# Nanobody replacements against D-alanine--poly(phosphoribitol) ligase subunit 2

Target, bacterial D-alanine--poly(phosphoribitol) ligase subunit 2: MTQLDRTYSQISEFVSRAFPLAKQREIGPDDSLFDNGIIDSMGTLEVIQFLEDEFGIEVSDEEMVDDHFESINRIARLVNSKLPDGLRDGQ

Starting nanobody, numbered sequentially along the chain: QVQLQESGGGLVQAGGSLRLSCAASGSVSSITVMGWYRQAPGKLRELVAAITRRGITGYADSVKGRFTISRDNAKNTVYLQMNSLKAEDTAVYYCNAIDWRGGDRADYWGQGTQVTVSS

Backbone model:
Amino acid sequence: MTQLDRTYSQISEFVSRAFPLAKQREIGPDDSLFDNGIIDSMGTLEVIQFLEDEFGIEVSDEEMVDDHFESINRIARLVNSKLPDGLRDGQ
Amino acid sequence: QVQLQESGGGLVQAGGSLRLSCAASGSVSSITVMGWYRQAPGKLRELVAAITRRGITGYADSVKGRFTISRDNAKNTVYLQMNSLKAEDTAVYYCNAIDWRGGDRADYWGQGTQVTVSS
Repeated sequence: MTQLDRTYSQISEFVSRAFPLAKQREIGPDDSLFDNGIIDSMGTLEVIQFLEDEFGIEVSDEEMVDDHFESINRIARLVNSKLPDGLRDGQ
Repeated sequence: QVQLQESGGGLVQAGGSLRLSCAASGSVSSITVMGWYRQAPGKLRELVAAITRRGITGYADSVKGRFTISRDNAKNTVYLQMNSLKAEDTAVYYCNAIDWRGGDRADYWGQGTQVTVSS
């Protein structure tokens, strides 16, 4: 299981717990969270707070755009871009 | 458990200003996001503004540039400064807090405070 796959799974689980409509509508990895009414501006802030707490990252003002939060896959890719590329021994 | 108490509502003329406050008490250490919703008669409750623990803010388009949300973590209080008020801002304003301790989401709501904007 890749780091991106682990990141996706954590975010997917959070989204399903935070926004019950996502589970009810069986939201897939690339389905729009906004167009499907899953999250709004409040929901985006909840996602950001979760990402910073869970992954120890800081989401910058420039990264707070709808493109990054459009789908679970896009959120996972944003997070993964801010983590080490895999785990590297002997750093 | 979290209790929320709104204050600062009232009657104001169009173009005027009001400042709403919402004080949180109880088990407040795990509150992540606080915000304001409003509901006008015959309409659905809508988001007005929200703020994260570290101060990231979001606003409804209808209030951008006129309303400012802020948070005093030491007092567990969130504020909504409402400027350039319009008749369309007339509503009951509700404070909301989200608690995510232990992976379980809990929503808390205040009882609401009336804001009435007269022409």

All structures and effects on binding described here were computed by a model, not measured in the laboratory.

## The CDR loops and the target helices

In round 1, the binder replacements Ile51→Leu, Ile98→Ala and Gly103→Phe weakened predicted binding. In CDR3, Ile98 had packed against target Glu46, and the Gly103 backbone had hydrogen-bonded to target Arg17; Ile51 in CDR2 had only grazed target Leu45. The variant could not be placed reliably, leaving the cause unresolved.

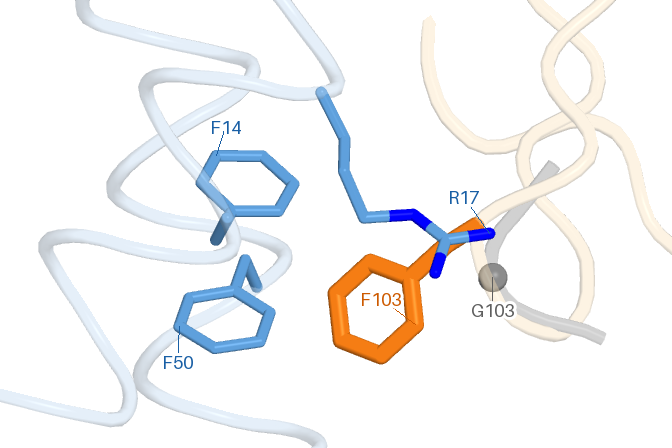
Gly103→Phe overlaid on the earlier pose, with the old residue gray, the new side chain orange and target Phe14, Arg17 and Phe50 blue. Each close-up shows one of several predicted models, with close polar atoms joined by dashes; a bond that most other predictions lack is treated as absent in the text.

Round 2 tested Thr32→Ile in CDR1, and predicted binding was essentially unchanged. Isoleucine kept the contact with target Gln49 and also reached Glu46, without evident benefit. The starting design remained the running best.

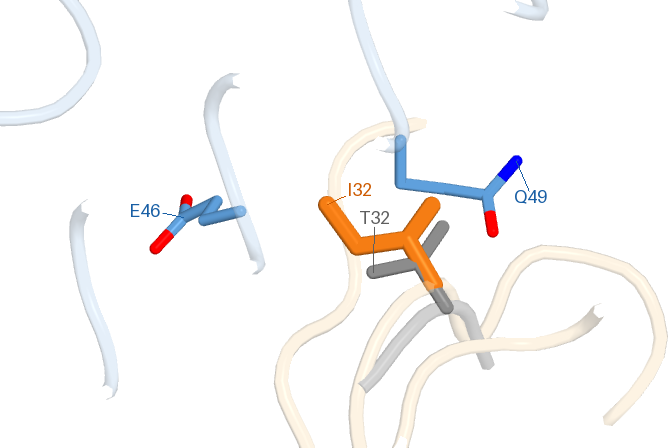
Thr32→Ile beside target Glu46 and Gln49.

Arg53→Lys with Arg54→Leu, in round 3, gave a predicted loss. These CDR2 arginines had faced an acidic patch on the target: Arg53 paired with Asp53, while Arg54 paired with Glu52 and Glu58 and hydrogen-bonded to the Val59 backbone. Leucine cannot form salt bridges, but no dependable pose showed what replaced them.

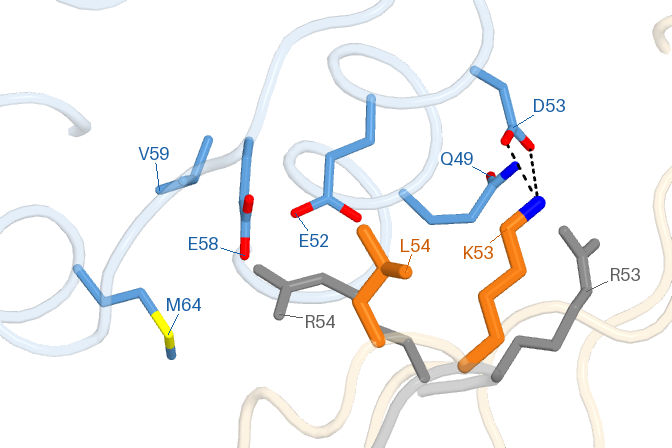
Arg54→Leu and Arg53→Lys near target Glu52, Asp53, Glu58 and Val59.

Round 4 combined Thr52→Ser and Arg54→Ile, producing a poorer predicted binder. Serine lacks the methyl group of Thr52, which had rested against target Leu45, and position 54 again lost its charge. The binding geometry was uncertain.

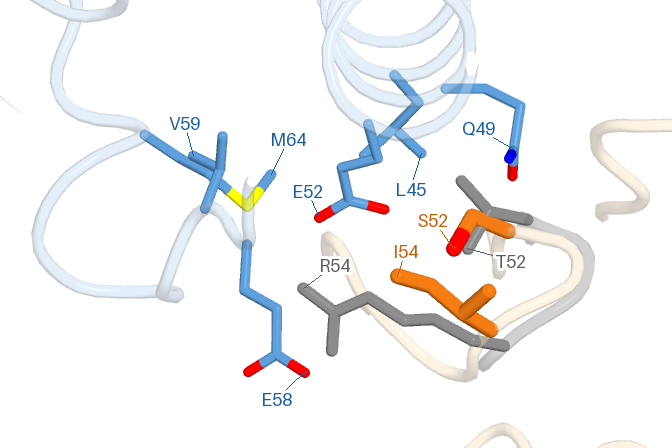
Arg54→Ile and Thr52→Ser near target Leu45, Glu52 and Glu58.

In round 5, Ala50→Ile, Arg54→His and Arg105→Lys reduced predicted binding. Ala50 had packed against target Met42, and Arg105 had bonded to the target's Glu46 side chain and Ala18 backbone. With three contact sites altered and no reliable pose, no single replacement could be blamed.

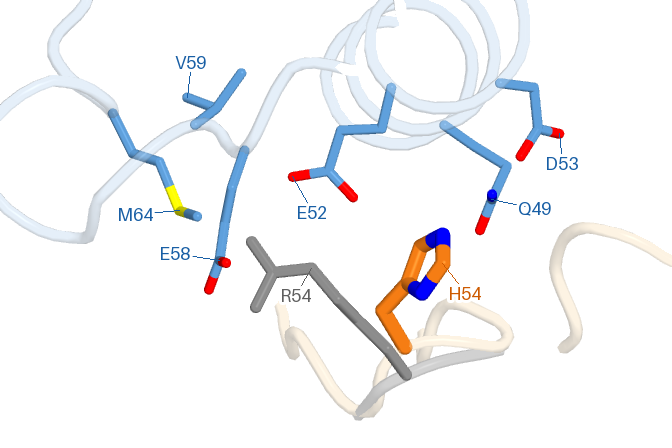
Arg54→His overlaid on the earlier pose near target Glu52, Glu58 and Val59.

## The surface around target Leu45 and Phe14

Round 6 introduced Gly58→Tyr in CDR2, and predicted binding was much stronger. Glycine had scarcely reached target Leu45, whereas tyrosine packed against both Leu45 and Ser41. Binder Val33 also gained contact with Leu45, while Ile56 lost it. The ring probably covered hydrophobic surface that glycine had left exposed. This variant became the running best.

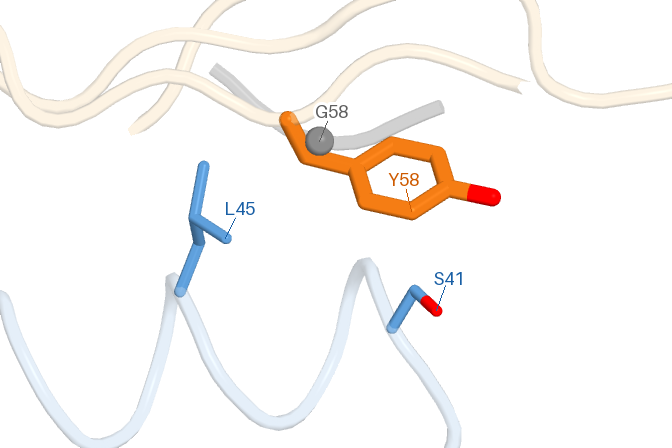
Gly58→Tyr beside target Ser41 and Leu45.

Thr32→Ile, Trp100→Ser and Arg105→Tyr together caused a large predicted loss in round 7. Trp100 had lain against target Phe14, Arg17 and Ala18, but serine made no lasting contact. Tyr105 packed against target Phe14, Ala18 and Glu46 but could not keep the Glu46 salt bridge. Since Ile32 had been neutral earlier, the CDR3 replacements were the likelier cause.

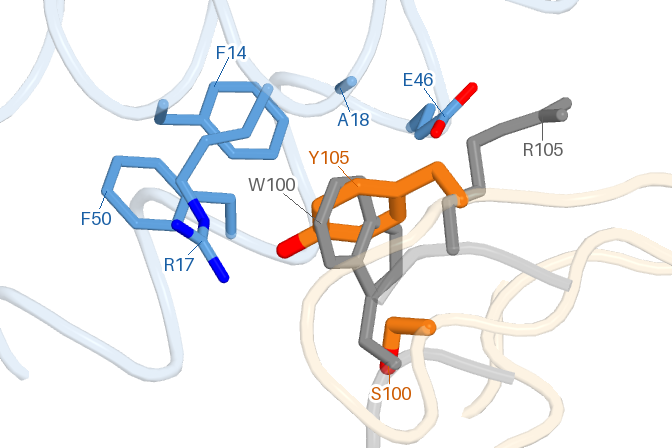
Arg105→Tyr and Trp100→Ser near target Phe14, Arg17, Ala18 and Glu46.

Round 8, with Thr52→Leu, Tyr58→Trp and Trp100→Val, was predicted to be strongly damaging. Leu52 added contact with target Ile48, and Trp58 with target Met64. Val100 touched target Phe14 and Glu46 but no longer Arg17 or Ala18. Losing the ring at position 100 or crowding CDR2 may have outweighed the added packing.

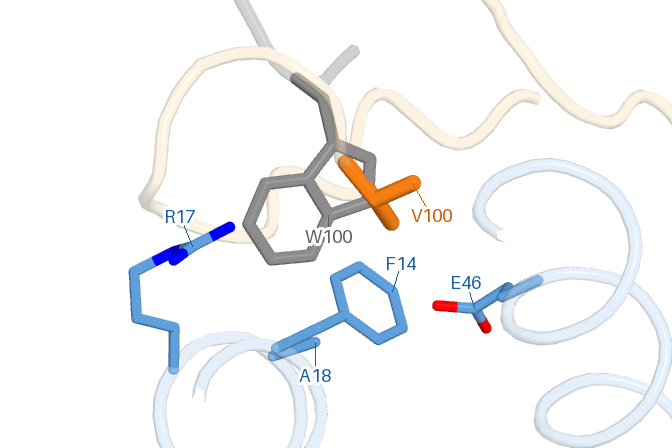
Trp100→Val near target Phe14, Arg17, Ala18 and Glu46.

In round 9, Thr32→Ile with Gly103→Asn gave weaker predicted binding. Ile32 made the same contacts as in round 2. Asn103 leaned against target Arg17 without glycine's backbone hydrogen bond, and binder Tyr58 lost contact with target Leu45. Either loss may have contributed.

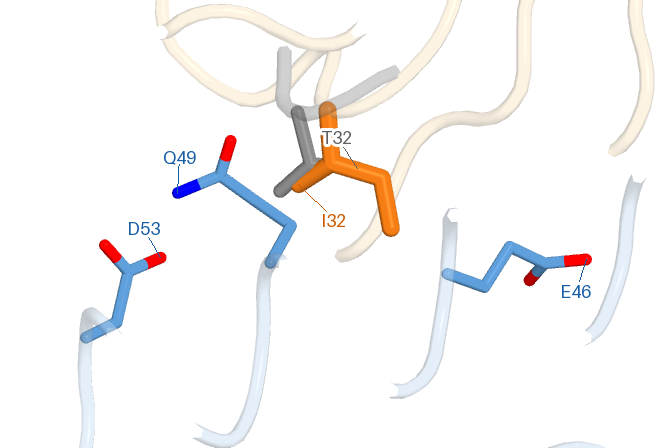
Thr32→Ile near target Glu46, Gln49 and Asp53.

Round 10 brought together Thr52→Pro, Thr57→Val and Tyr58→Trp, and predicted binding was greatly reduced. Neither Pro52 nor Trp58 packed against target Leu45, although Trp58 hydrogen-bonded to target Ser41; position 57 stayed peripheral. Binder Thr32 and Arg53 also stopped packing against target Gln49. New contacts elsewhere, including a salt bridge from Arg54 to target Asp53, apparently did not compensate.

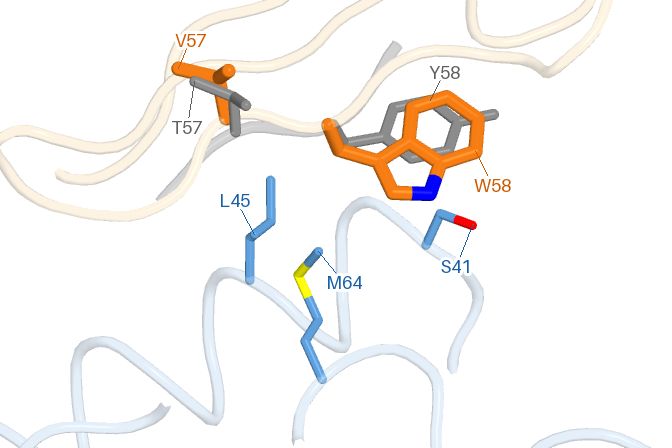
Tyr58→Trp and Thr57→Val near target Ser41, Leu45 and Met64.

## The pocket around target Met42

Ala50→Val with Thr52→Val made a far poorer predicted binder in round 11. The original residues had packed against target Met42 and Leu45, respectively. No credible pose emerged, but a branched side chain at position 50 may have left too little room for Met42.

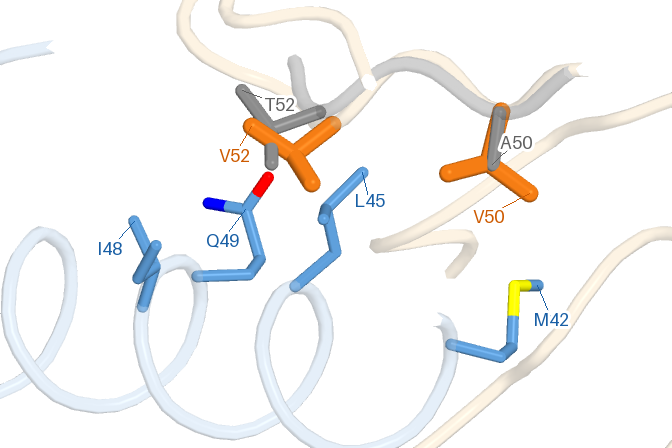
Thr52→Val and Ala50→Val overlaid on the earlier pose near target Met42 and Leu45.

Round 12 tested Ala50→Asp alone, with a large predicted loss. This variant also could not be positioned with confidence. Burying a carboxylate against target Met42 would probably be costly, and all three substitutes tried here were larger than alanine, consistent with a tight, nonpolar site.

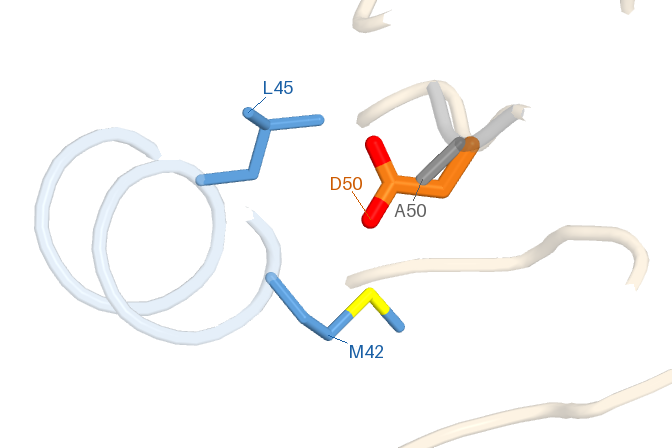
Ala50→Asp overlaid on the earlier pose beside target Met42 and Leu45.

## CDR3 and the tip of CDR2

In round 13, Ile56→Val, Trp100→His and Asp107→Ser improved predicted binding. Position 56 shifted its contact from target Met64 to Ile48. His100 gave up target Arg17 and Ala18 but kept Phe14 and hydrogen-bonded to Glu46, possibly suiting this mixed aromatic and acidic site. Position 107 made no persistent contact in either form.

Nearby, the backbone hydrogen bond to target Arg17 passed from binder Gly103 to Gly102, Asp104 formed a salt bridge with Arg17, and Arg105 reached target Phe19. No replacement could be credited alone, and all three entered the running best.

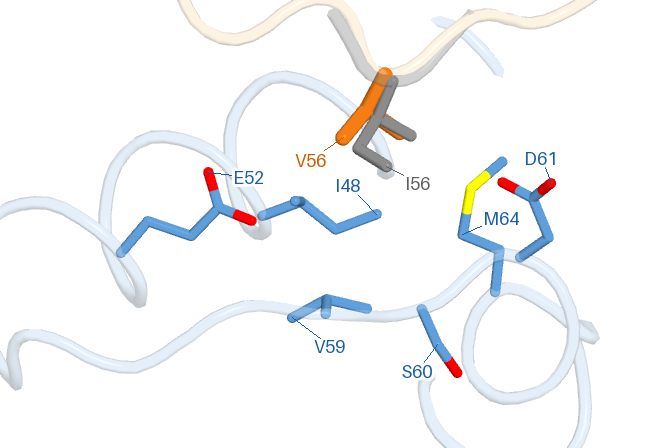
Ile56→Val near target Ile48 and Met64.

Arg53→Lys and Gly103→Ile were predicted to be tolerated in round 14, with essentially no change. Lysine preserved arginine's contacts with target Gln49 and its salt bridge to target Asp53. Ile103 packed against target Arg17, perhaps offsetting the loss of the Gly102 hydrogen bond and of Arg105's contact with target Phe19. Neither replacement was kept.

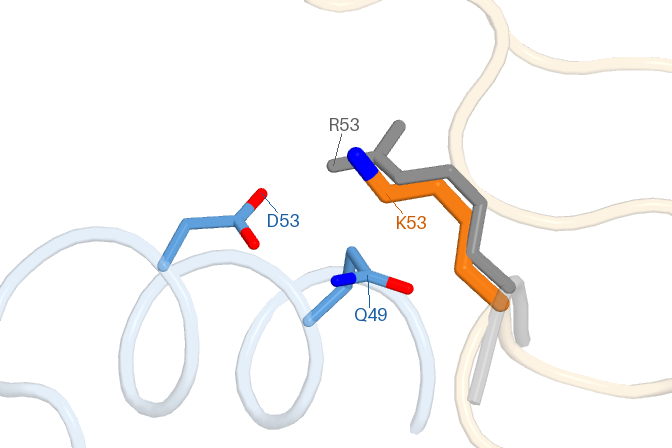
Arg53→Lys beside target Gln49 and Asp53.

Round 15 paired Arg54→Ser with Tyr58→Pro, and predicted binding was weaker. Ser54 hydrogen-bonded to target Glu52 in place of the salt bridges. Pro58 touched target Leu45 and Met64 but not Ser41. The Thr57 backbone gained a bond to target Asp61, while framework Leu47 lost target Met42. Given round 6, removing the tyrosine was a plausible cause.

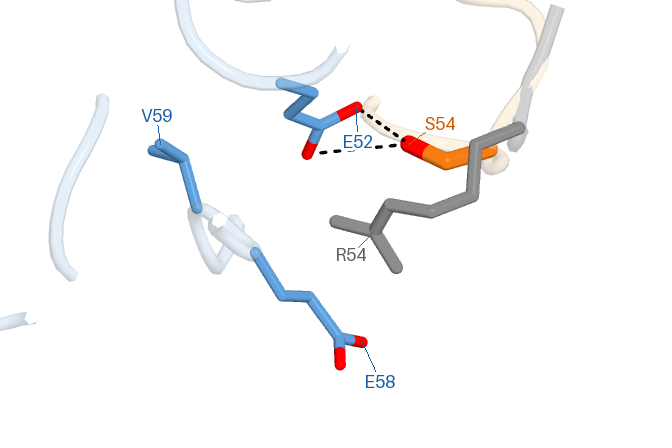
Arg54→Ser near target Glu52, Glu58 and Val59.

Thr52→Asn with Thr57→Met left predicted binding about level in round 16. Asn52 only brushed target Leu45 and Gln49, where threonine had packed, and Met57 remained marginal. Close packing at position 52 therefore seemed dispensable in this design. The running best was retained.

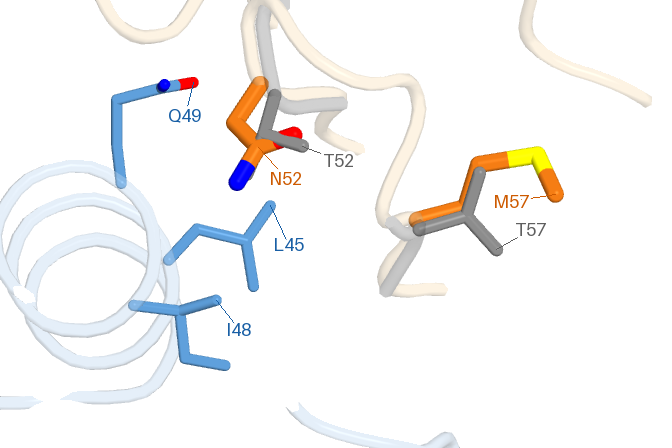
Thr52→Asn and Thr57→Met near target Leu45, Ile48 and Gln49.

In round 17, Arg54→Gly and Asp99→Leu gave a predicted gain and became part of the running best. Gly54 gave up the salt bridges to target Glu52 and Glu58 and the bond to Val59, forming a backbone hydrogen bond to target Gln49 instead. Position 99 made no stable target contact before or after. Glycine may have allowed a turn that the other substitutes disfavored, or Leu99 may have acted indirectly; the contacts did not settle this.

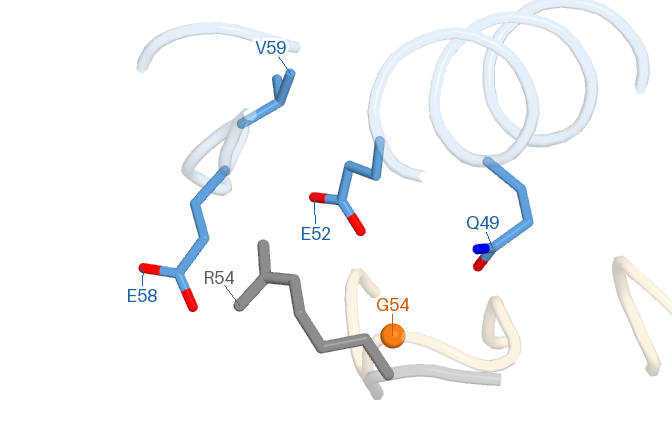
Arg54→Gly near target Gln49, Glu52, Glu58 and Val59.

## The complete interface

The round 17 design was the best overall, carrying Arg54→Gly, Ile56→Val, Gly58→Tyr, Asp99→Leu, Trp100→His and Asp107→Ser. Its predicted binding was much stronger than that of the starting nanobody, and its interface was modelled with confidence.

Final nanobody: QVQLQESGGGLVQAGGSLRLSCAASGSVSSITVMGWYRQAPGKLRELVAAITRGGVTYYADSVKGRFTISRDNAKNTVYLQMNSLKAEDTAVYYCNAILHRGGDRASYWGQGTQVTVSS

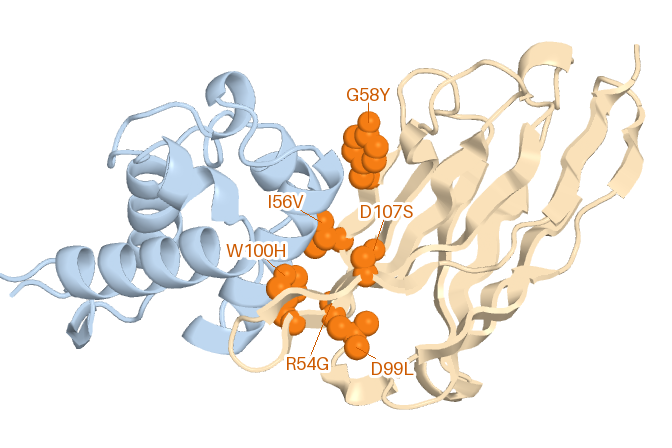
The final complex, with the target pale blue, the binder pale orange and the side chains that differ from the start as orange spheres.

The predictions favored close, largely nonpolar coverage of target Met42 and Leu45, supplied by binder Val33, Leu47, Ala50, Tyr58 and Ile98. Tyrosine at position 58 gave the only gain traceable to a single replacement, and position 50 appeared to need a small, uncharged side chain.

Around this core, the favored design placed histidine at position 100 against target Phe14 and Glu46, with Arg105 also pairing with Glu46 and Asp104 with target Arg17. Position 53 accepted arginine or lysine opposite target Asp53. Backbone hydrogen bonds from Gly54 and Gly102 reached target Gln49 and Arg17, and the original salt bridges at position 54 were not required.

The predictions argued most clearly against aspartate at position 50. On evidence from combined replacements only, they also disfavored bulkier residues there, proline at 52 or 58, tryptophan at 58, and serine or valine at 100.